# Reshaping a minibinder for a transhydrogenase subunit

The target is the NAD/NADP transhydrogenase alpha subunit-like protein from Azospirillum humicireducens.

Target sequence: MGRTTDALSTPDCCLVVMLSAGMPKQVAVPQGATVMLASCTGPFWVRYGGPATLPSTDILDGTAPELNPAARSVAGLSSLGLVAPADCVLNLSFYR

Starting minibinder: GKVEVVVNLQYFKKPGSVKFAKLTVVVMEVDEEGRRKPRIFEREVKPKDAEREARRALRRIRREYPDYDISVLNPGQIIEQ

All structures and binding changes here are computed predictions, and none has been checked by measurement.

## Mutant 1: K22R and Q77N

With K22R and Q77N, predicted affinity is higher, making this the new baseline. Arginine keeps lysine's hydrogen bond to the backbone of target N68, while the shorter N77 only grazes target S39. The gain may come from elsewhere, as binder V6 and R35 now pack against target L8 and R96, respectively.

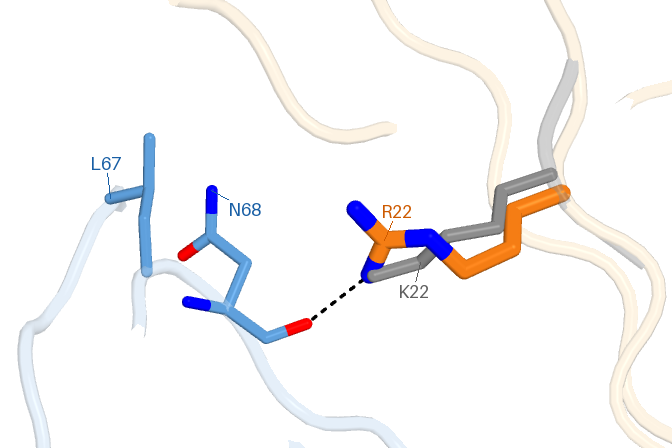
K22R beside target L67 and N68, with the old side chain gray, the new one orange and the target blue. Dashes in these pictures mark polar contacts in a single prediction; the text goes by what most predictions agree on, which may be fewer bonds.

## Mutant 2: D69N, V72S and I78V

D69N, V72S and I78V are together computed to be favorable and are carried forward. The contacts hardly explain why. Position 69 gives up a salt bridge to target R3, binder I70 loses two backbone hydrogen bonds, and neither S72 nor V78 holds a lasting contact. In exchange, binder I40 gains packing on target A71, and binder I79 on target P43.

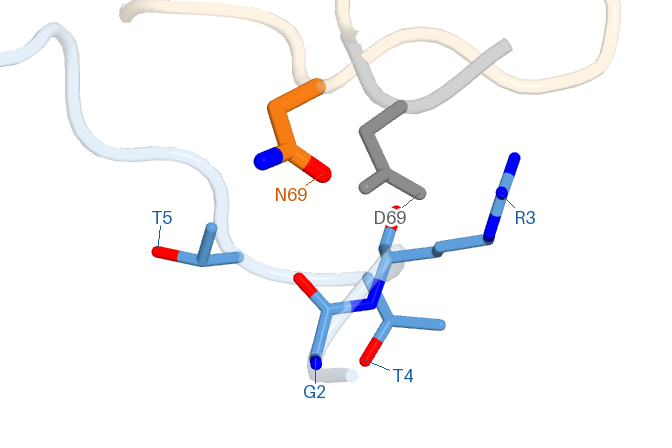
D69N near target G2, R3, T4 and T5, with the old binder overlaid on the new pose.

## Mutant 3: Q10M and I40L

Computed binding goes down sharply with Q10M and I40L, so the baseline stays. Methionine packs against target N68 and A70 but cannot replace glutamine's hydrogen bond to the N68 backbone. Leucine, branching farther out than isoleucine, keeps target A71 but loses R72. Either loss could be responsible.

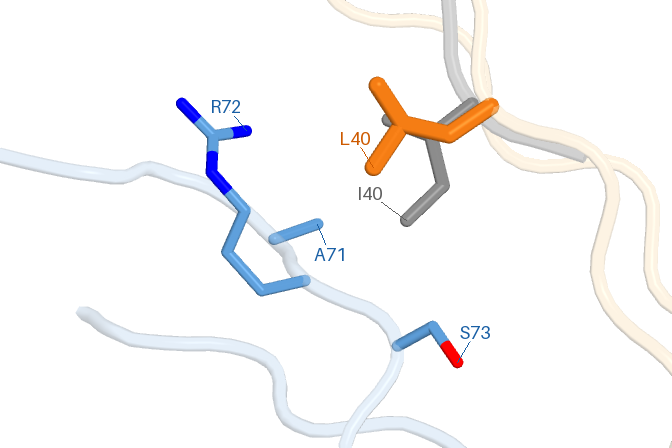
I40L next to target A71, R72 and S73.

## Mutant 4: V26F and N69Y

V26F with N69Y is predicted to be very damaging and is dropped. The original V26, in the binder's second strand, skims target V35, L37 and A71, while N69 brushes the target's N-terminus. Two aromatic rings may be too bulky here, but the mutant has no reliable pose to examine.

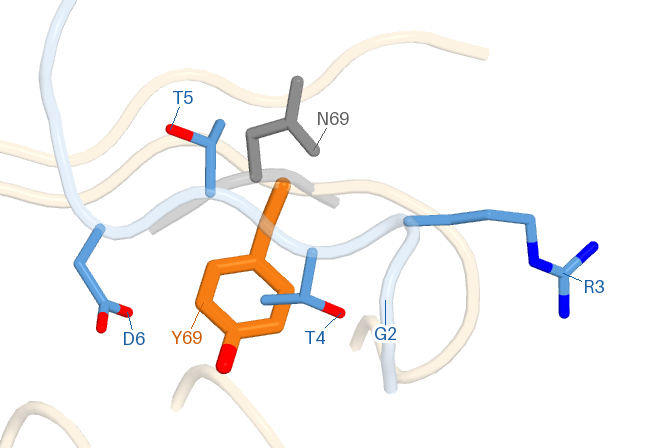
N69Y with target residues G2 through D6.

## Mutant 5: E4N, F12W and N77D

The trio E4N, F12W and N77D is computed to be highly unfavorable and is discarded. In the baseline, E4 hydrogen-bonds to target S9, F12 rests on target N68, and N77 hydrogen-bonds to target S39. All these contacts are at risk, though the binding mode becomes too uncertain to say which matters.

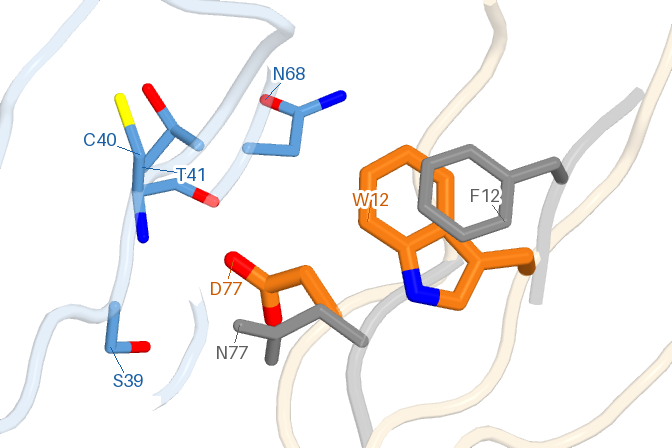
F12W and N77D with target S39, C40, T41 and N68.

## Mutant 6: K2F and E42M

Predicted affinity is much lower with K2F and E42M, leaving the baseline unchanged. Greasy side chains cannot reproduce K2's hydrogen bond to target S9 or E42's salt bridge with target R72. That is a plausible cause, although no dependable pose emerges.

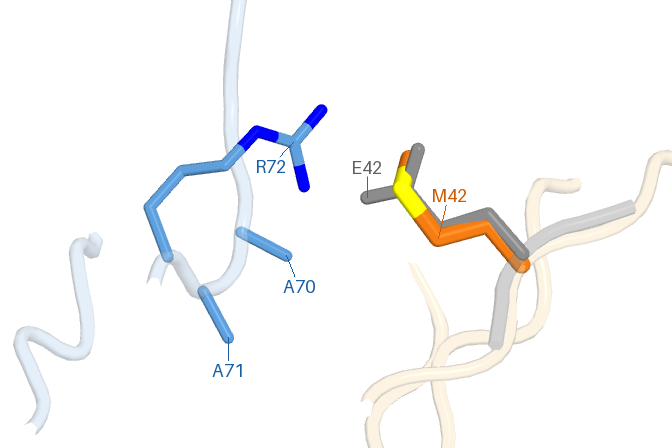
E42M beside target A70, A71 and R72.

## Mutant 7: N8L and I70V

N8L plus I70V is predicted to be beneficial and becomes the baseline. Asparagine scarcely reached target A70, whereas leucine packs against it, a natural partner for alanine's methyl group. In the fourth strand, V70 restores the backbone hydrogen bond to target T5. Both may contribute.

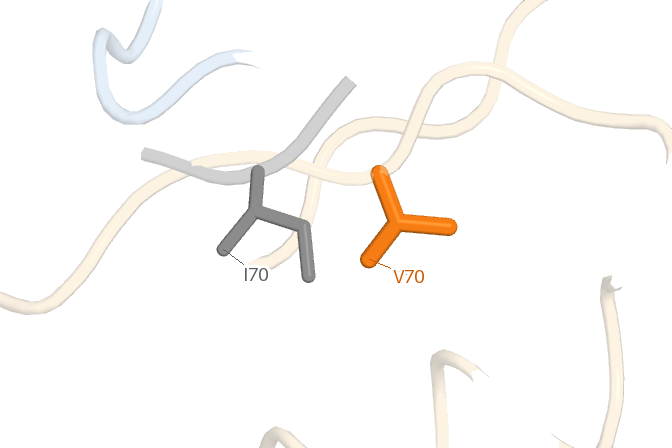
I70V, with the old binder overlaid on the new pose and no target residue near enough to draw.

## Mutant 8: S71A and L73E

Computed binding goes up with S71A and L73E, and both are kept. Position 71 trades hydrogen bonds to target T5 and A7 for packing on target A7 and L8, suggesting that a small nonpolar group suits this spot. Position 73 has no persistent contact before or after, and binder N77 loses its bond to target S39.

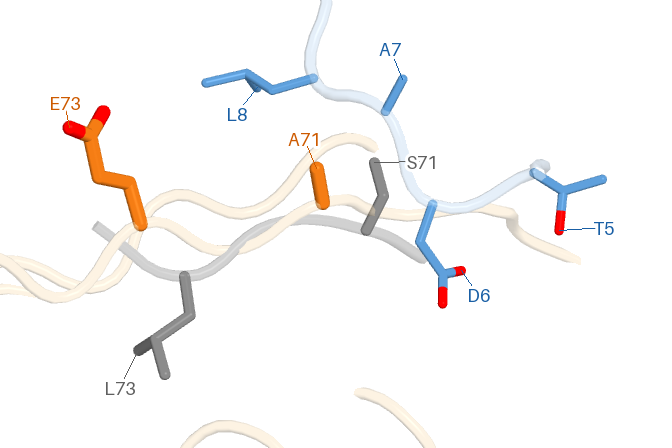
S71A and L73E along target T5, D6, A7 and L8.

## Mutant 9: T24Q and A71F

T24Q and A71F are predicted to be strongly deleterious and are left behind. Glutamine swaps packing on target A70 for a hydrogen bond to the target's A71 backbone. Phenylalanine adds contact with target D6, but its bulk may shift the interface: binder R62 loses its salt bridge to D6, and binder E4 and M28 lose some packing.

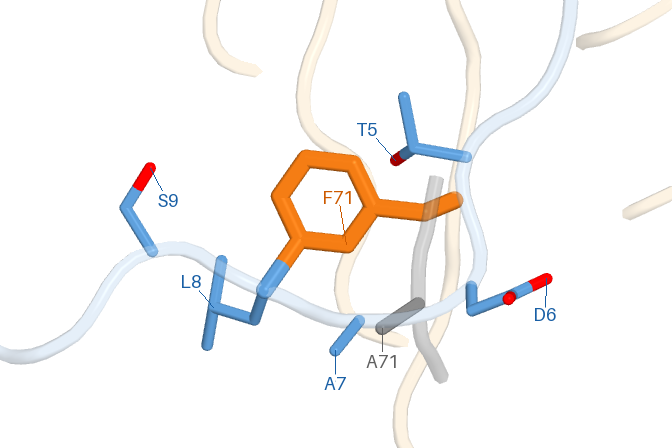
A71F against target residues T5 through S9.

## Mutant 10: E4D and I40L

For E4D with I40L, computed binding falls steeply, so the baseline holds. Aspartate, one carbon shorter, loses glutamate's packing and hydrogen bonds at target L8 and S9. Leucine again grips less well than isoleucine, only grazing target A71 and R72. Binder R36 also loses hydrogen bonds to target S9 and T34.

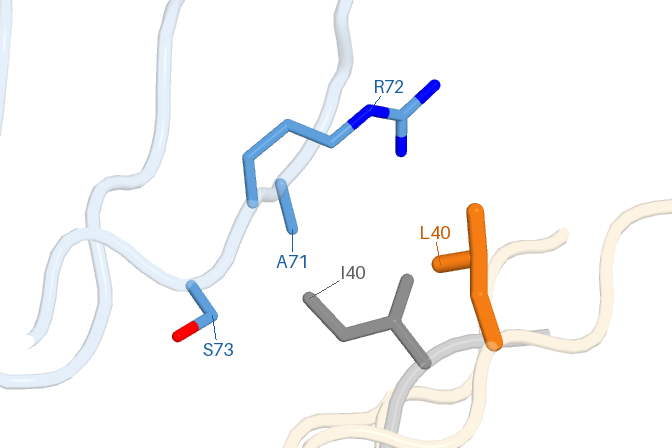
I40L alongside target A71, R72 and S73.

## Mutant 11: K2R, F20S, N74M and E80N

K2R, F20S, N74M and E80N are jointly predicted to be advantageous, giving a new baseline. Arginine hydrogen-bonds to the backbone of target A7, where lysine bonded to S9. Positions 20 and 74 make no regular target contact, and N80 lightly touches the target's T41–P43 loop. Nearby, binder N77 gains a hydrogen bond to the backbone of target C40, which may help.

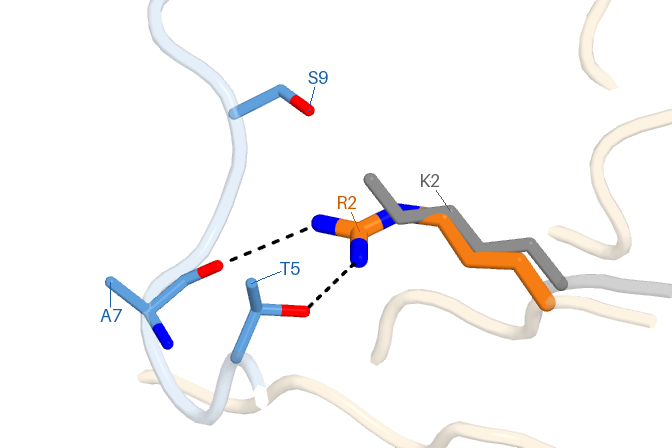
K2R near target T5, A7 and S9.

## Mutant 12: F12K and R22Y

The pair F12K and R22Y is computed to be very unfavorable and is set aside. Phenylalanine packed on target N68 and arginine bonded to its backbone, but neither replacement holds on to the target. Binder I79 also slips off target N68 and P43, suggesting that these contacts support one another.

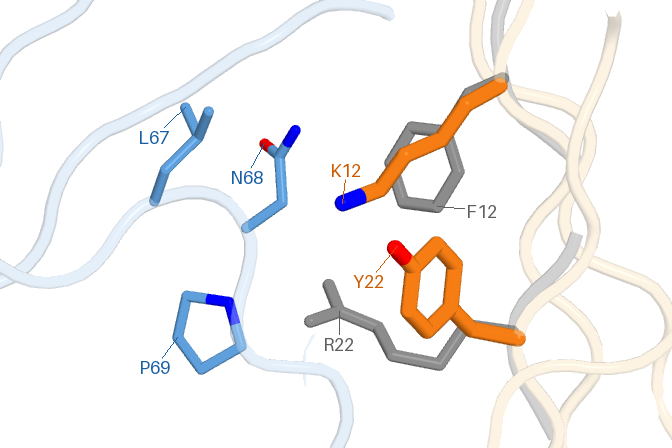
R22Y and F12K around target L67, N68 and P69.

## Mutant 13: P15E and P75Q

Predicted affinity rises with P15E and P75Q, and both join the baseline. E15, in a loop, makes no lasting target contact, and Q75 just brushes target L8. Yet binder N80 now hydrogen-bonds to the backbone of target T41. Proline lacks a backbone NH, so removing it from the fourth strand may let that strand settle.

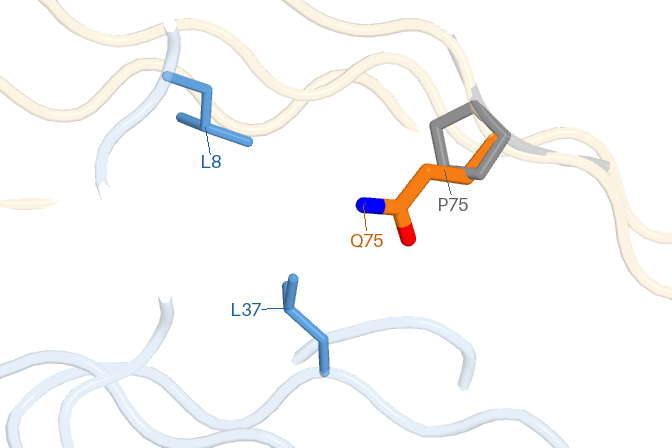
P75Q near target L8 and L37.

## Mutant 14: F12Y and I79L

F12Y and I79L are predicted to be deleterious and are not kept. Tyrosine, despite adding only a hydroxyl, makes scant contact with target N68. Leucine retains target G42 and N68 but loses P43, and binder N80's bonds to target T41 disappear. This patch seems sensitive to small changes in shape.

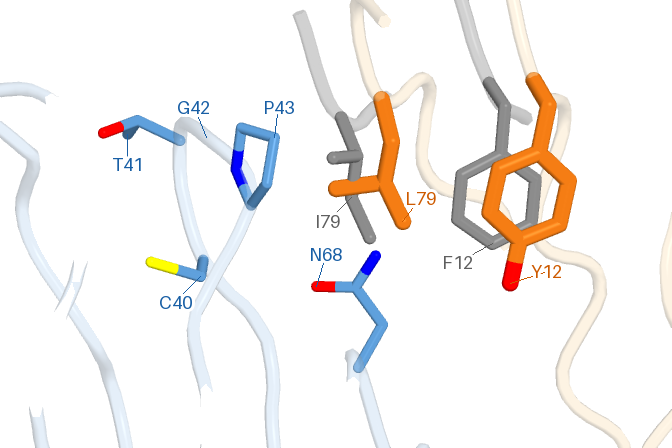
I79L and F12Y with target C40, T41, G42, P43 and N68.

## Mutant 15: L8I and T24W

L8I with T24W is predicted to be neutral, so the baseline stands. Isoleucine packs on target A70 as leucine did, and tryptophan spreads across target P69 to R72. That extra surface may be offset by two losses: binder R22's hydrogen bond to target N68 and binder E42's salt bridge with target R72.

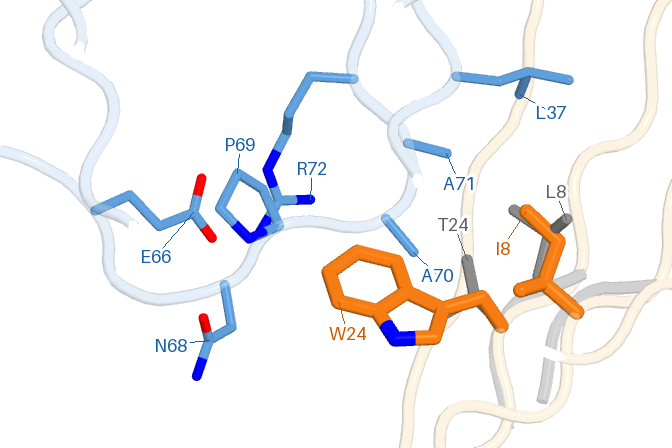
T24W and L8I among target L37, E66 and N68 through R72.

## Mutant 16: R36K and N77F

With R36K and N77F, predicted affinity is lower, and neither is adopted. Lysine preserves the backbone bonds and the packing on target Y95 and R96, but loses the links to target S9 and D12 that arginine's forked tip can span. Phenylalanine still rests on target S39 but cannot hydrogen-bond to C40.

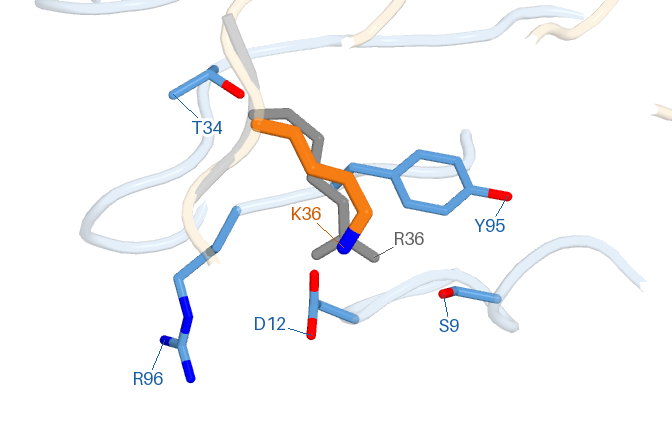
R36K with target S9, D12, T34, Y95 and R96.

## Mutant 17: V26Q and I40T

Computed binding drops heavily with V26Q and I40T, and the baseline remains. Glutamine packs more closely than valine on target V35, L37 and A71, but burying an amide among nonpolar groups may be costly. The smaller threonine largely loses isoleucine's hold on target A71 and R72.

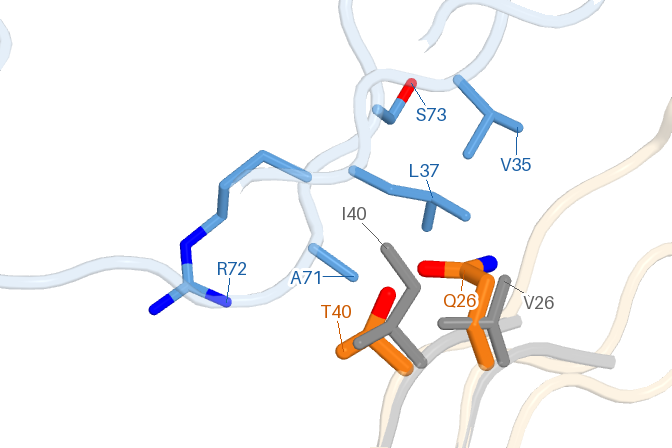
V26Q and I40T facing target V35, L37, A71, R72 and S73.

## Mutant 18: N69D, S72V, N77L and V78I

N69D, S72V, N77L and V78I are together computed to be unfavorable and are not retained. D69 puts a negative charge near target D6, and leucine at 77 forfeits the hydrogen bond to target C40. V72 and I78 offer little contact. Binder N80 loses its bonds to target T41, although binder R2 gains a salt bridge with target D6.

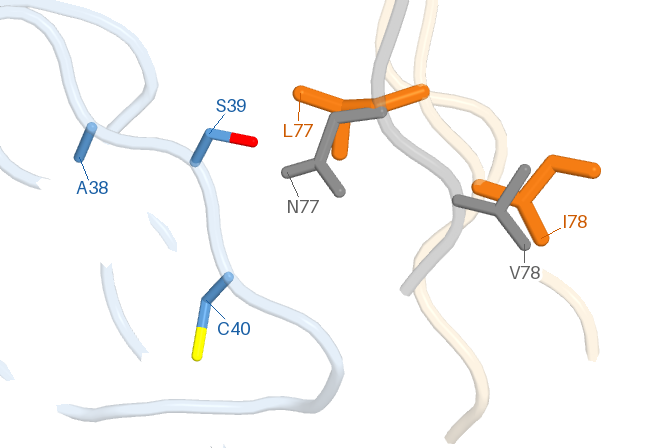
N77L and V78I beside target A38, S39 and C40.

## What this target wants

Mutant 13 is the best design overall, with a confidently modelled interface and predicted binding far above the start.

Final minibinder: GRVEVVVLLQYFKKEGSVKSARLTVVVMEVDEEGRRKPRIFEREVKPKDAEREARRALRRIRREYPDYNVASEMQGNVINQ

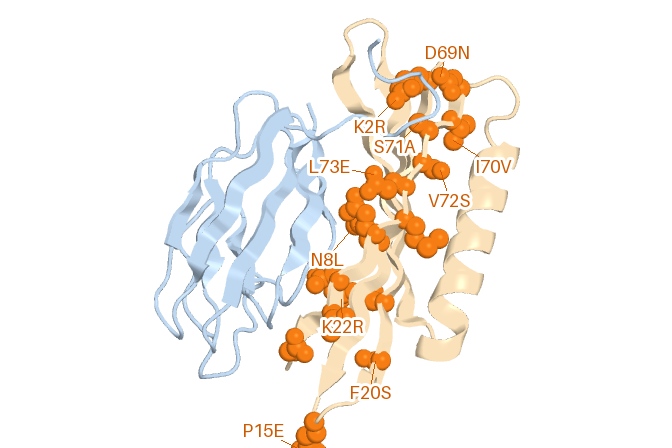
The final complex, with the target pale blue, the binder pale orange and side chains changed from the start as orange spheres.

Because mutations came in groups, individual preferences are inferences. Around target A7 to D12, the predictions favor long charged side chains: binder R2, E4 and R36, all of which hydrogen-bond to target S9. A small alanine suits binder position 71.

Around target N68, they favor hydrogen-bond donors at binder 10 and 22, with phenylalanine at 12. Target A70 takes an aliphatic partner at binder 8, while target R72 pairs with isoleucine at 40 and glutamate at 42. Binder V6, M28 and P38 cover the nonpolar patch at target V35 and L37. Along target S39 to P43, the favored arrangement is asparagine at binder 77, isoleucine at 79 and backbone pairing at 80, with no proline at 75.

The predictions argue against shortening binder E4 or R36, replacing I40 with leucine or threonine, putting large side chains at 26 or 71, and trading the polar contacts at 2, 10, 22, 42 or 77 for greasy surface.